Side-chain changes in a minibinder against a Streptomyces SWIM-type domain

The starting design is a 64-residue minibinder that rests two helices against its target, a SWIM-type domain-containing protein from Streptomyces.

Target sequence: MRAHTKATEHGRCLKCRRPLRKPTPDGYGPKCRAKLRRAARTDTTHPKWQTAKAMELLELGAIVPLRQNRIFLVVSDDGTELYRTAATGQCNCPAGLRSVRCYHSVAAHLVAAA

Starting design: QNFREAARRFMRIRKRYEGVPPHRMFLHFIAAIMDKIDRQGEVSEREVEEAAEEAARRVLEEMQ

The two are predicted to dock like this:
């Protein structure tokens, strides 16, 4: 059975929820992707390697908003684990359980800040 | 939330698809699940299973 609305042919942007006009590799529309890249470039609160790694994860489509840019589901880099991550820095990955900042929370921060 | 449960089930299902890139599969899966929740408020376990299987098929098609 085919989808009934044009809005779901290619899904919706993970950030703004507007329908995507064409497939994207990361689930974000081009405007929102540009905002994310700008947020990563201008971020001064995280080491550049963490923002770079966070952007790689975002570009894989690994980060999905669960609750309006505050809480996210994050698939681990190797794809084997699923974490719950807050834009404010909390994450239930092993590092986050030890209160160590992880690039999952950096990615959530970038999505929220953009 | 029903979405969080669906994502957890996906992580179990994806193990059946070891050769399928998990992040690509997750993206297709999430698009389908978010659409179903938007339209009907929730998803059943069967619908989650079906969405995960369809996501794997789509990714395999992309790999050709």
């Amino acid at each position: 059975m085919r989808a009934h609305t044009k809005a779901t042919e290619h899904g919706r942007c993970l950030k703004c929820r507007r329908p995507l006009r064409k497939p994207t590799p990361d689930g974000y529309g081009p405007k929102c992707r540009a905002k994310l890249r700008r947020a990563a470039r201008t971020d001064t609160t995280h080491p550049k390697w963490q923002t770079a790694k966070a952007m790689e994860l975002l570009e894989l489509g690994a980060i999905v908003p669960l609750r309006q840019n505050r809480i996210f589901l994050v698939v681990s880099d190797d794809g084997t684990e699923l974490y719950r991550t807050a834009a404010t820095g909390q994450c239930n990955c092993p590092a986050g359980l030890r209160s160590v900042r992880c690039y999952h929370s950096v990615a959530a921060h970038l999505v929220a800040a953009a | 939330q029903n979405f969080r449960e669906a994502a957890r089930r996906f992580m179990r299902i994806r193990k059946r698809y070891e050769g399928v890139p998990p992040h690509r599969m997750f993206l297709h899966f999430i698009a389908a699940i978010m659409d179903k929740i938007d339209r009907q408020g929730e998803v059943s376990e069967r619908e989650v299973e079906e969405a995960a299987e369809e996501a794997a098929r789509r990714v395999l098609e992309e790999m050709q």

The binder's first helix lies across target strand residues Val64, Leu73 and Leu82 and reaches the loop around Thr80. Its second helix meets the target's Leu60 and Val75, along with loop residues such as Arg17, Asp26 and Gly27. All structures and binding effects here are computed estimates that experiments would have to confirm. Each step alters the working design, meaning the best one so far.

1. Binder His23 touches target Leu60, Ala62, Val75 and Asp77 and hydrogen-bonds to the Ser76 backbone, so what does H23N do? It is disfavored by the calculation, and His23 stays. No reliable pose emerges, but asparagine may be too small to supply both the hydrogen bond and the ring's packing.

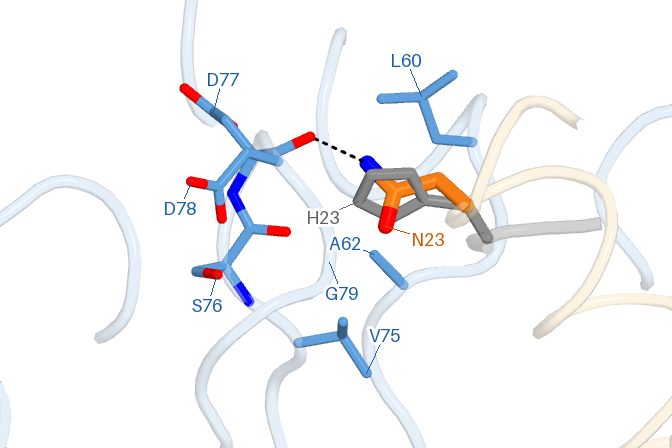
H23N, with the old side chain gray, the new one orange and target residues, including Leu60, Val75 and Ser76, blue. Here and below, any dashes link polar atoms that lie close in one sampled model; only those that persist from model to model count as bonds in the text.

2. What follows from R14A, given that binder Arg14 hydrogen-bonds to the backbone of target Gly79 and leans on Thr80? The modelled interaction gets weaker, and the change is dropped. The binder's placement is uncertain, though alanine presumably loses a hold on this loop, having neither the reach nor a side-chain donor.

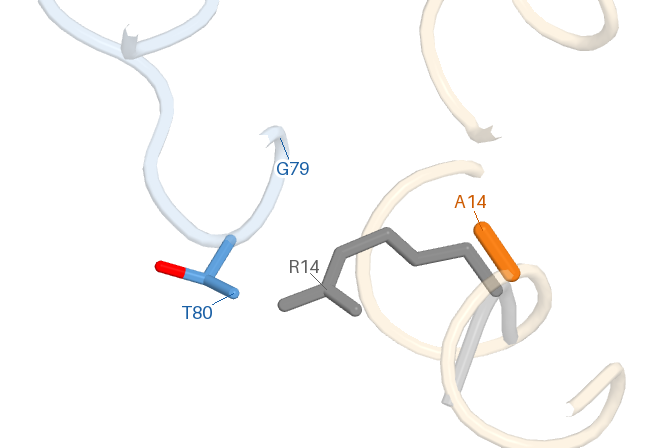
R14A beside target Gly79 and Thr80.

3. Binder Gln1, at the tip of the chain, only grazes target Leu66. Does Q1L matter? It is predicted to be neutral and is not kept. Leucine finds no lasting partner, probably because the terminus is too peripheral, and binder Leu27 loses contact with target Gly27.

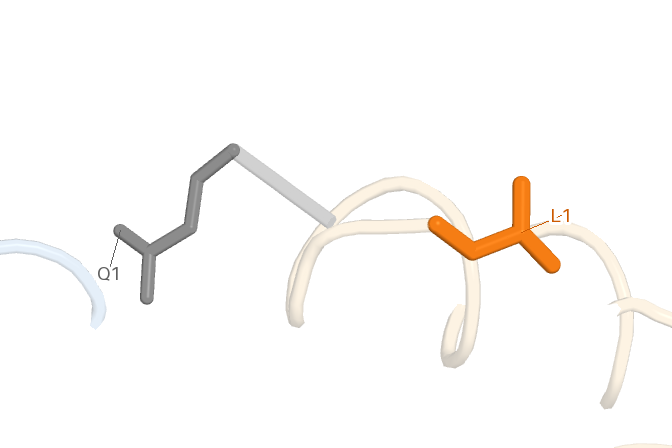
Q1L, with the old binder laid onto the new pose and no target residue near enough to draw.

4. Binder Met11, in the first helix, lies against target Thr80, Glu81 and Leu82. How does M11Y compare? It is inferior by the score, so methionine remains. With no dependable pose, one can only infer that a rigid ring follows this surface less well than a flexible chain.

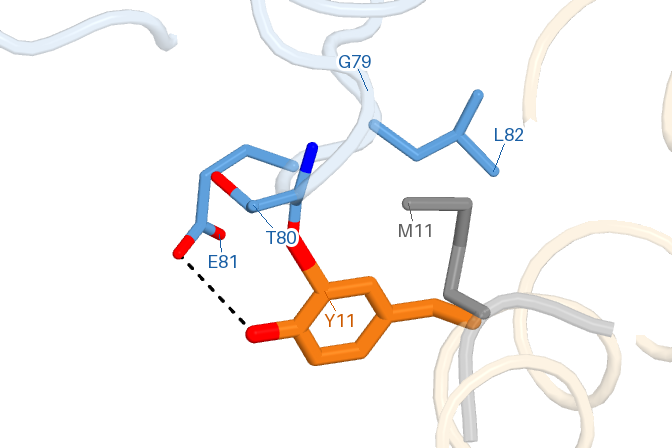
M11Y beside target Gly79, Thr80, Glu81 and Leu82.

5. What comes of A7M+F26R, where binder Ala7 brushes target Leu73 and Leu82, and binder Phe26 covers target Val64 and Val75? The pair is predicted to be deleterious and is discarded. The new contacts are unresolved. Burying a charge against valines could be costly, as could crowding at position 7, and this step cannot separate the two.

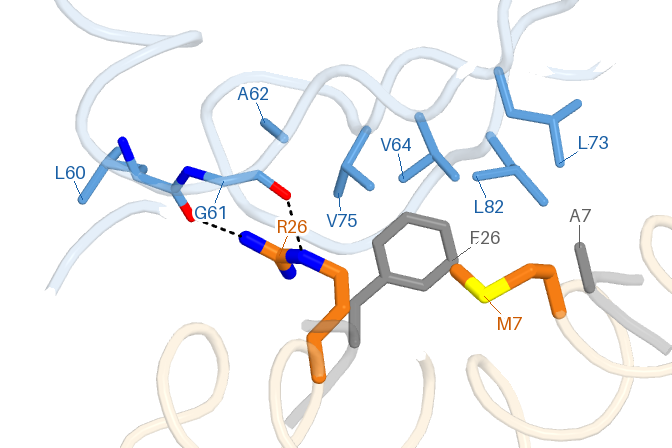
A7M+F26R among target residues including Val64, Leu73, Val75 and Leu82.

6. How does R14E fare in place of the binder arginine that meets target Gly79 and Thr80? It is strongly disfavored by the calculation, and Arg14 stays. No trustworthy pose is available. Like alanine, glutamate cannot donate the hydrogen bond, and its charge may also be repelled by the target's nearby Asp77, Asp78 and Glu81, which would explain the larger penalty.

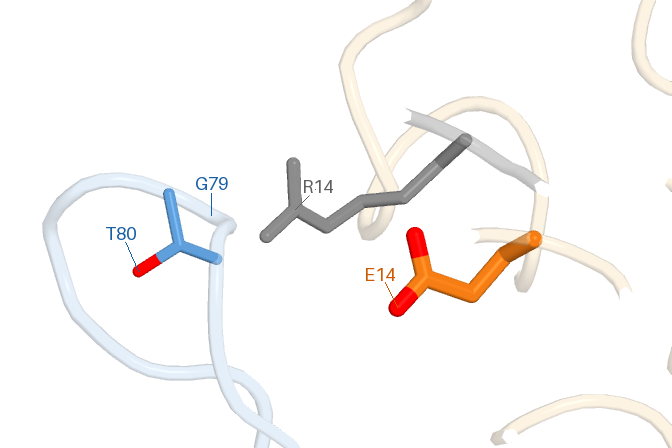
R14E beside target Gly79 and Thr80.

7. Binder Arg8 skims target Leu82, while binder Pro22 sits against target Gly79. What is the effect of R8K+P22L? The modelled interaction gets weaker, and neither change is carried forward. The pose is uncertain. Proline may shape the start of the second helix or fit the loop more compactly, but the lysine could also be responsible.

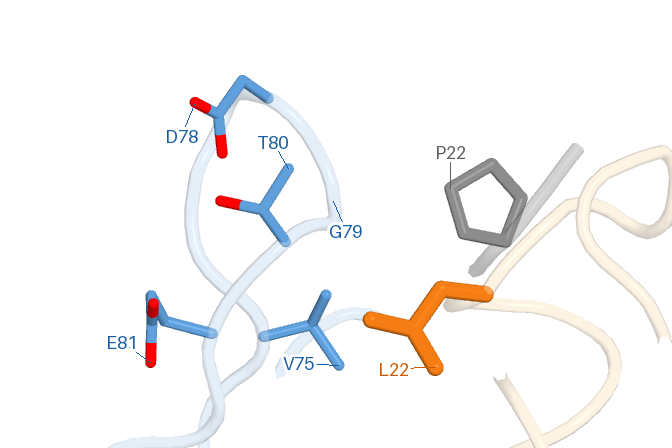
P22L near target Val75, Asp78, Gly79 and Thr80.

8. What happens when R8F alone replaces binder Arg8 and its glancing contact with target Leu82? The change is favored by the calculation and enters the working design. Phe8 now packs against that leucine, suggesting that an aromatic ring suits this nonpolar patch better than a charged chain.

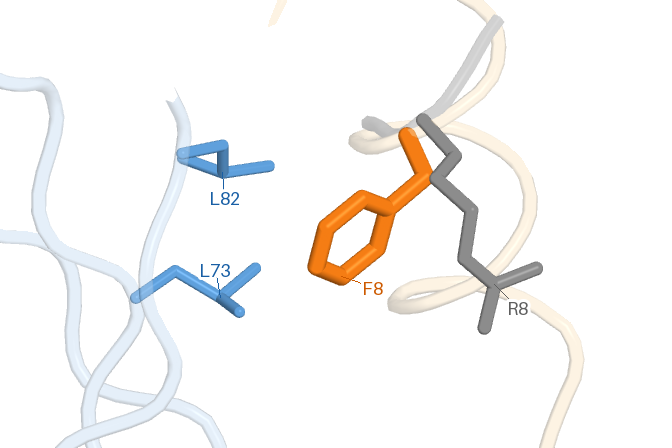
R8F beside target Leu73 and Leu82.

9. Binder Ala31, in the second helix, has no consistent target partner. What does A31F do? It is predicted to be beneficial and is kept. The ring reaches target His10, Gly11, Leu14, Leu20 and Gly27, apparently filling a hollow among the loops that alanine leaves empty. Binder Phe8 also gains target Leu73, while binder His23 exchanges target Ala62 for Asp78 and Gly79.

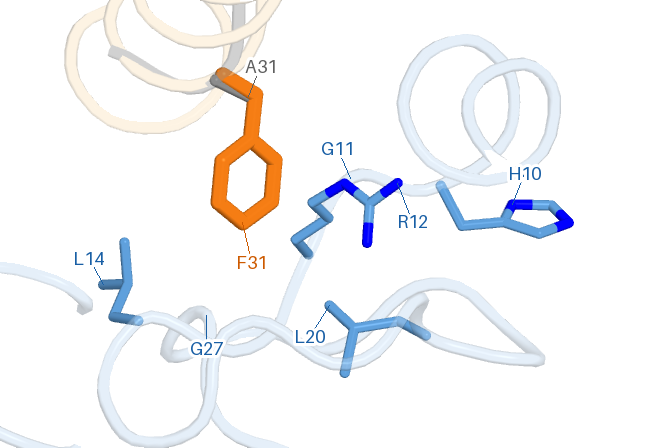
A31F among target residues including His10, Gly11, Leu14, Leu20 and Gly27.

10. Binder Ala7 lightly touches target Leu73 and Leu82, and binder Leu27 rests on target Asp26 and Gly27. How does A7L+L27R rank? It is far inferior by the score and is set aside. No reliable pose results. Leucine may crowd the target strands, or arginine may fit poorly despite the neighboring aspartate, but neither can be singled out.

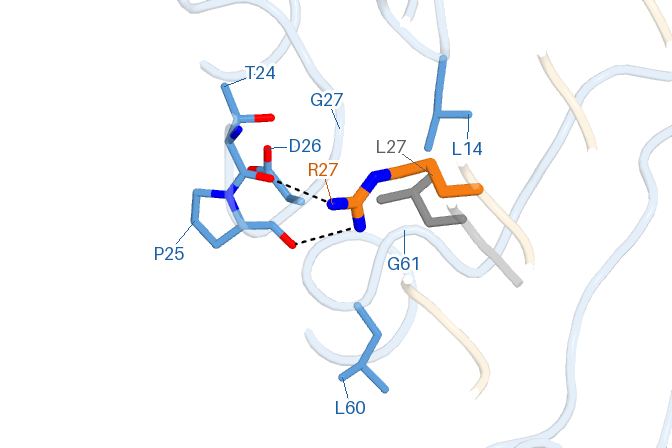
L27R near target residues including Pro25, Asp26, Gly27 and Leu60.

11. Binder Phe3 spans target Val64, Leu66 and Leu73, so what follows from F3L? The modelled interaction gets stronger, and Leu3 joins the working design. It retains only target Leu66. Binder Arg4, Met11 and Met34 pick up target Leu73, Val75 and Arg17, respectively, while binder Phe8, Met11 and Phe26 give up target Leu73, Thr80 and Leu82. A smaller side chain may let the helices settle differently, although these trades do not clearly explain the gain.

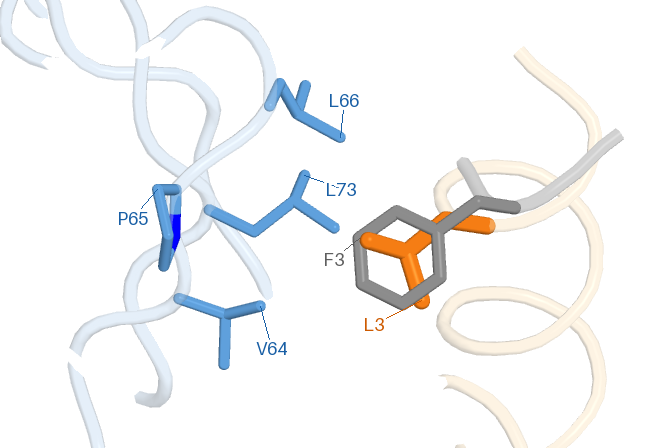
F3L beside target Val64, Pro65, Leu66 and Leu73.

12. Binder Arg4 touches target Leu66 and Leu73 and lies near the like charge of target Arg84. What does R4E bring? It is predicted to be neutral, so the working design is unchanged. Glu4 keeps both leucine contacts and forms a salt bridge with Arg84. The cost of drawing these charges out of water may offset their attraction.

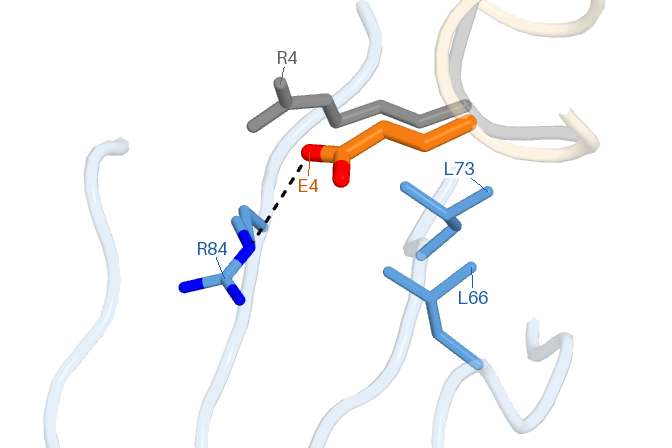
R4E beside target Leu66, Leu73 and Arg84.

13. What about R4E+A32L, which replaces the same arginine near target Arg84 together with binder Ala32, a residue with no regular target contact? The pair is superior by the score, and both changes are kept. Glu4 touches target Leu66 and bridges to Arg84, while Leu32 stays off the target. Comparison with step 12 points to the leucine, alone or in concert with Glu4. Direct contacts do not explain its effect, but it may improve packing within the binder.

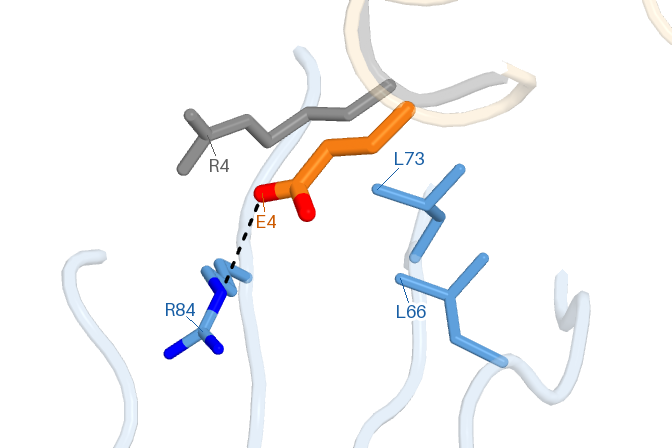
The R4E change of this pair, beside target Leu66, Leu73 and Arg84.

14. Binder Asp35, in the second helix, makes no lasting contact with the target. Does D35E alter anything? The modelled interaction is about the same, and Asp35 stays. Glutamate also finds no partner, so carrying the same charge slightly farther out seems to matter little.

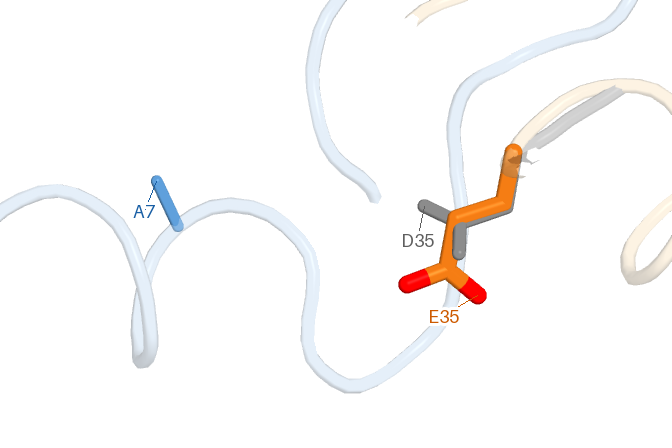
D35E near target Ala7.

15. How does A7I fare on its own, where binder Ala7 just reaches target Leu73 and Leu82? It is predicted to be strongly deleterious, and alanine is retained. Isoleucine packs against target Val64, Leu73 and Leu82, but binder Leu3 leaves target Leu66, and binder Arg14 loses its hydrogen bond and packing with target Thr80. The extra bulk probably wedges the first helix out of position. That would also fit steps 5 and 10, where larger residues occupy this site.

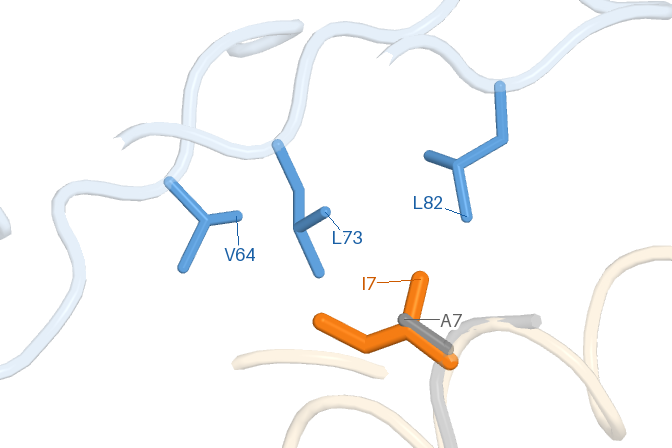
A7I beside target Val64, Leu73 and Leu82.

16. Binder Arg24 hydrogen-bonds to the backbone of target Pro25, so what does R24K do? It is neither favored nor disfavored by the calculation, and Arg24 remains. Lysine makes no persistent contact, which suggests that this hydrogen bond contributes little.

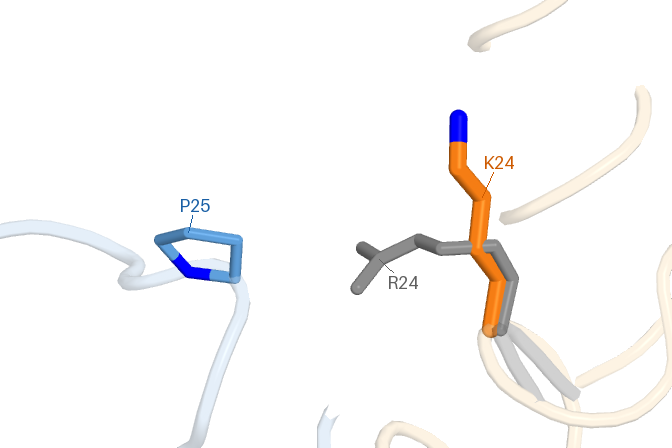
R24K beside target Pro25.

The best design of the series carries F3L+R4E+R8F+A31F+A32L. It is far superior to the start by the score, and its interface is predicted with confidence.

Final design: QNLEEAAFRFMRIRKRYEGVPPHRMFLHFIFLIMDKIDRQGEVSEREVEEAAEEAARRVLEEMQ

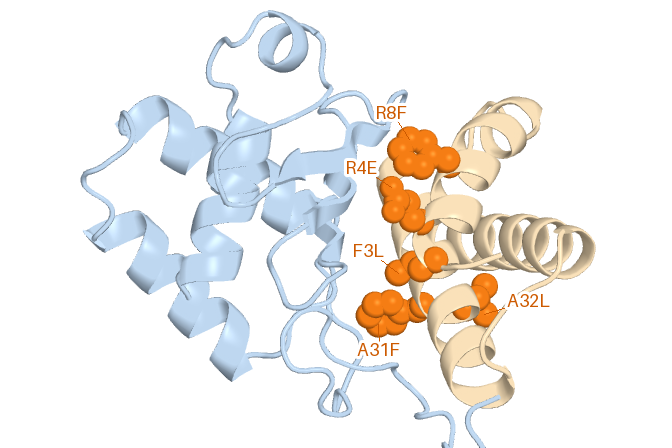
The whole final complex, with the target pale blue, the binder pale orange and the side chains that differ from the start as orange spheres.

Against this target, the predictions favor nonpolar side chains over the strands and polar anchors at the loops. On the binder's first helix, that means Leu3 against target Leu66, and an aromatic Phe8 and flexible Met11 against target Leu82. Position 7 is best kept small, and Arg14 supplies a hydrogen bond to the backbone of target Thr80. Binder Glu4 pairs with target Arg84, but shows a predicted benefit only alongside binder Leu32.

On the second helix, the predictions favor His23 beside target Ser76 and a large ring at position 31 among target His10, Leu14 and Leu20. Binder Phe26, Leu27, Ile30 and Met34 complete the modelled packing, and binder Asp38 pairs with target Arg17, though none of these is tested alone. The changes tried at binder positions 1, 24 and 35 make little difference. The calculations argue against bulk at 7, tyrosine at 11, asparagine at 23, and alanine or especially glutamate at 14. Arginine at 26 or 27 and leucine at 22 are also suspect, on the weaker evidence of paired changes.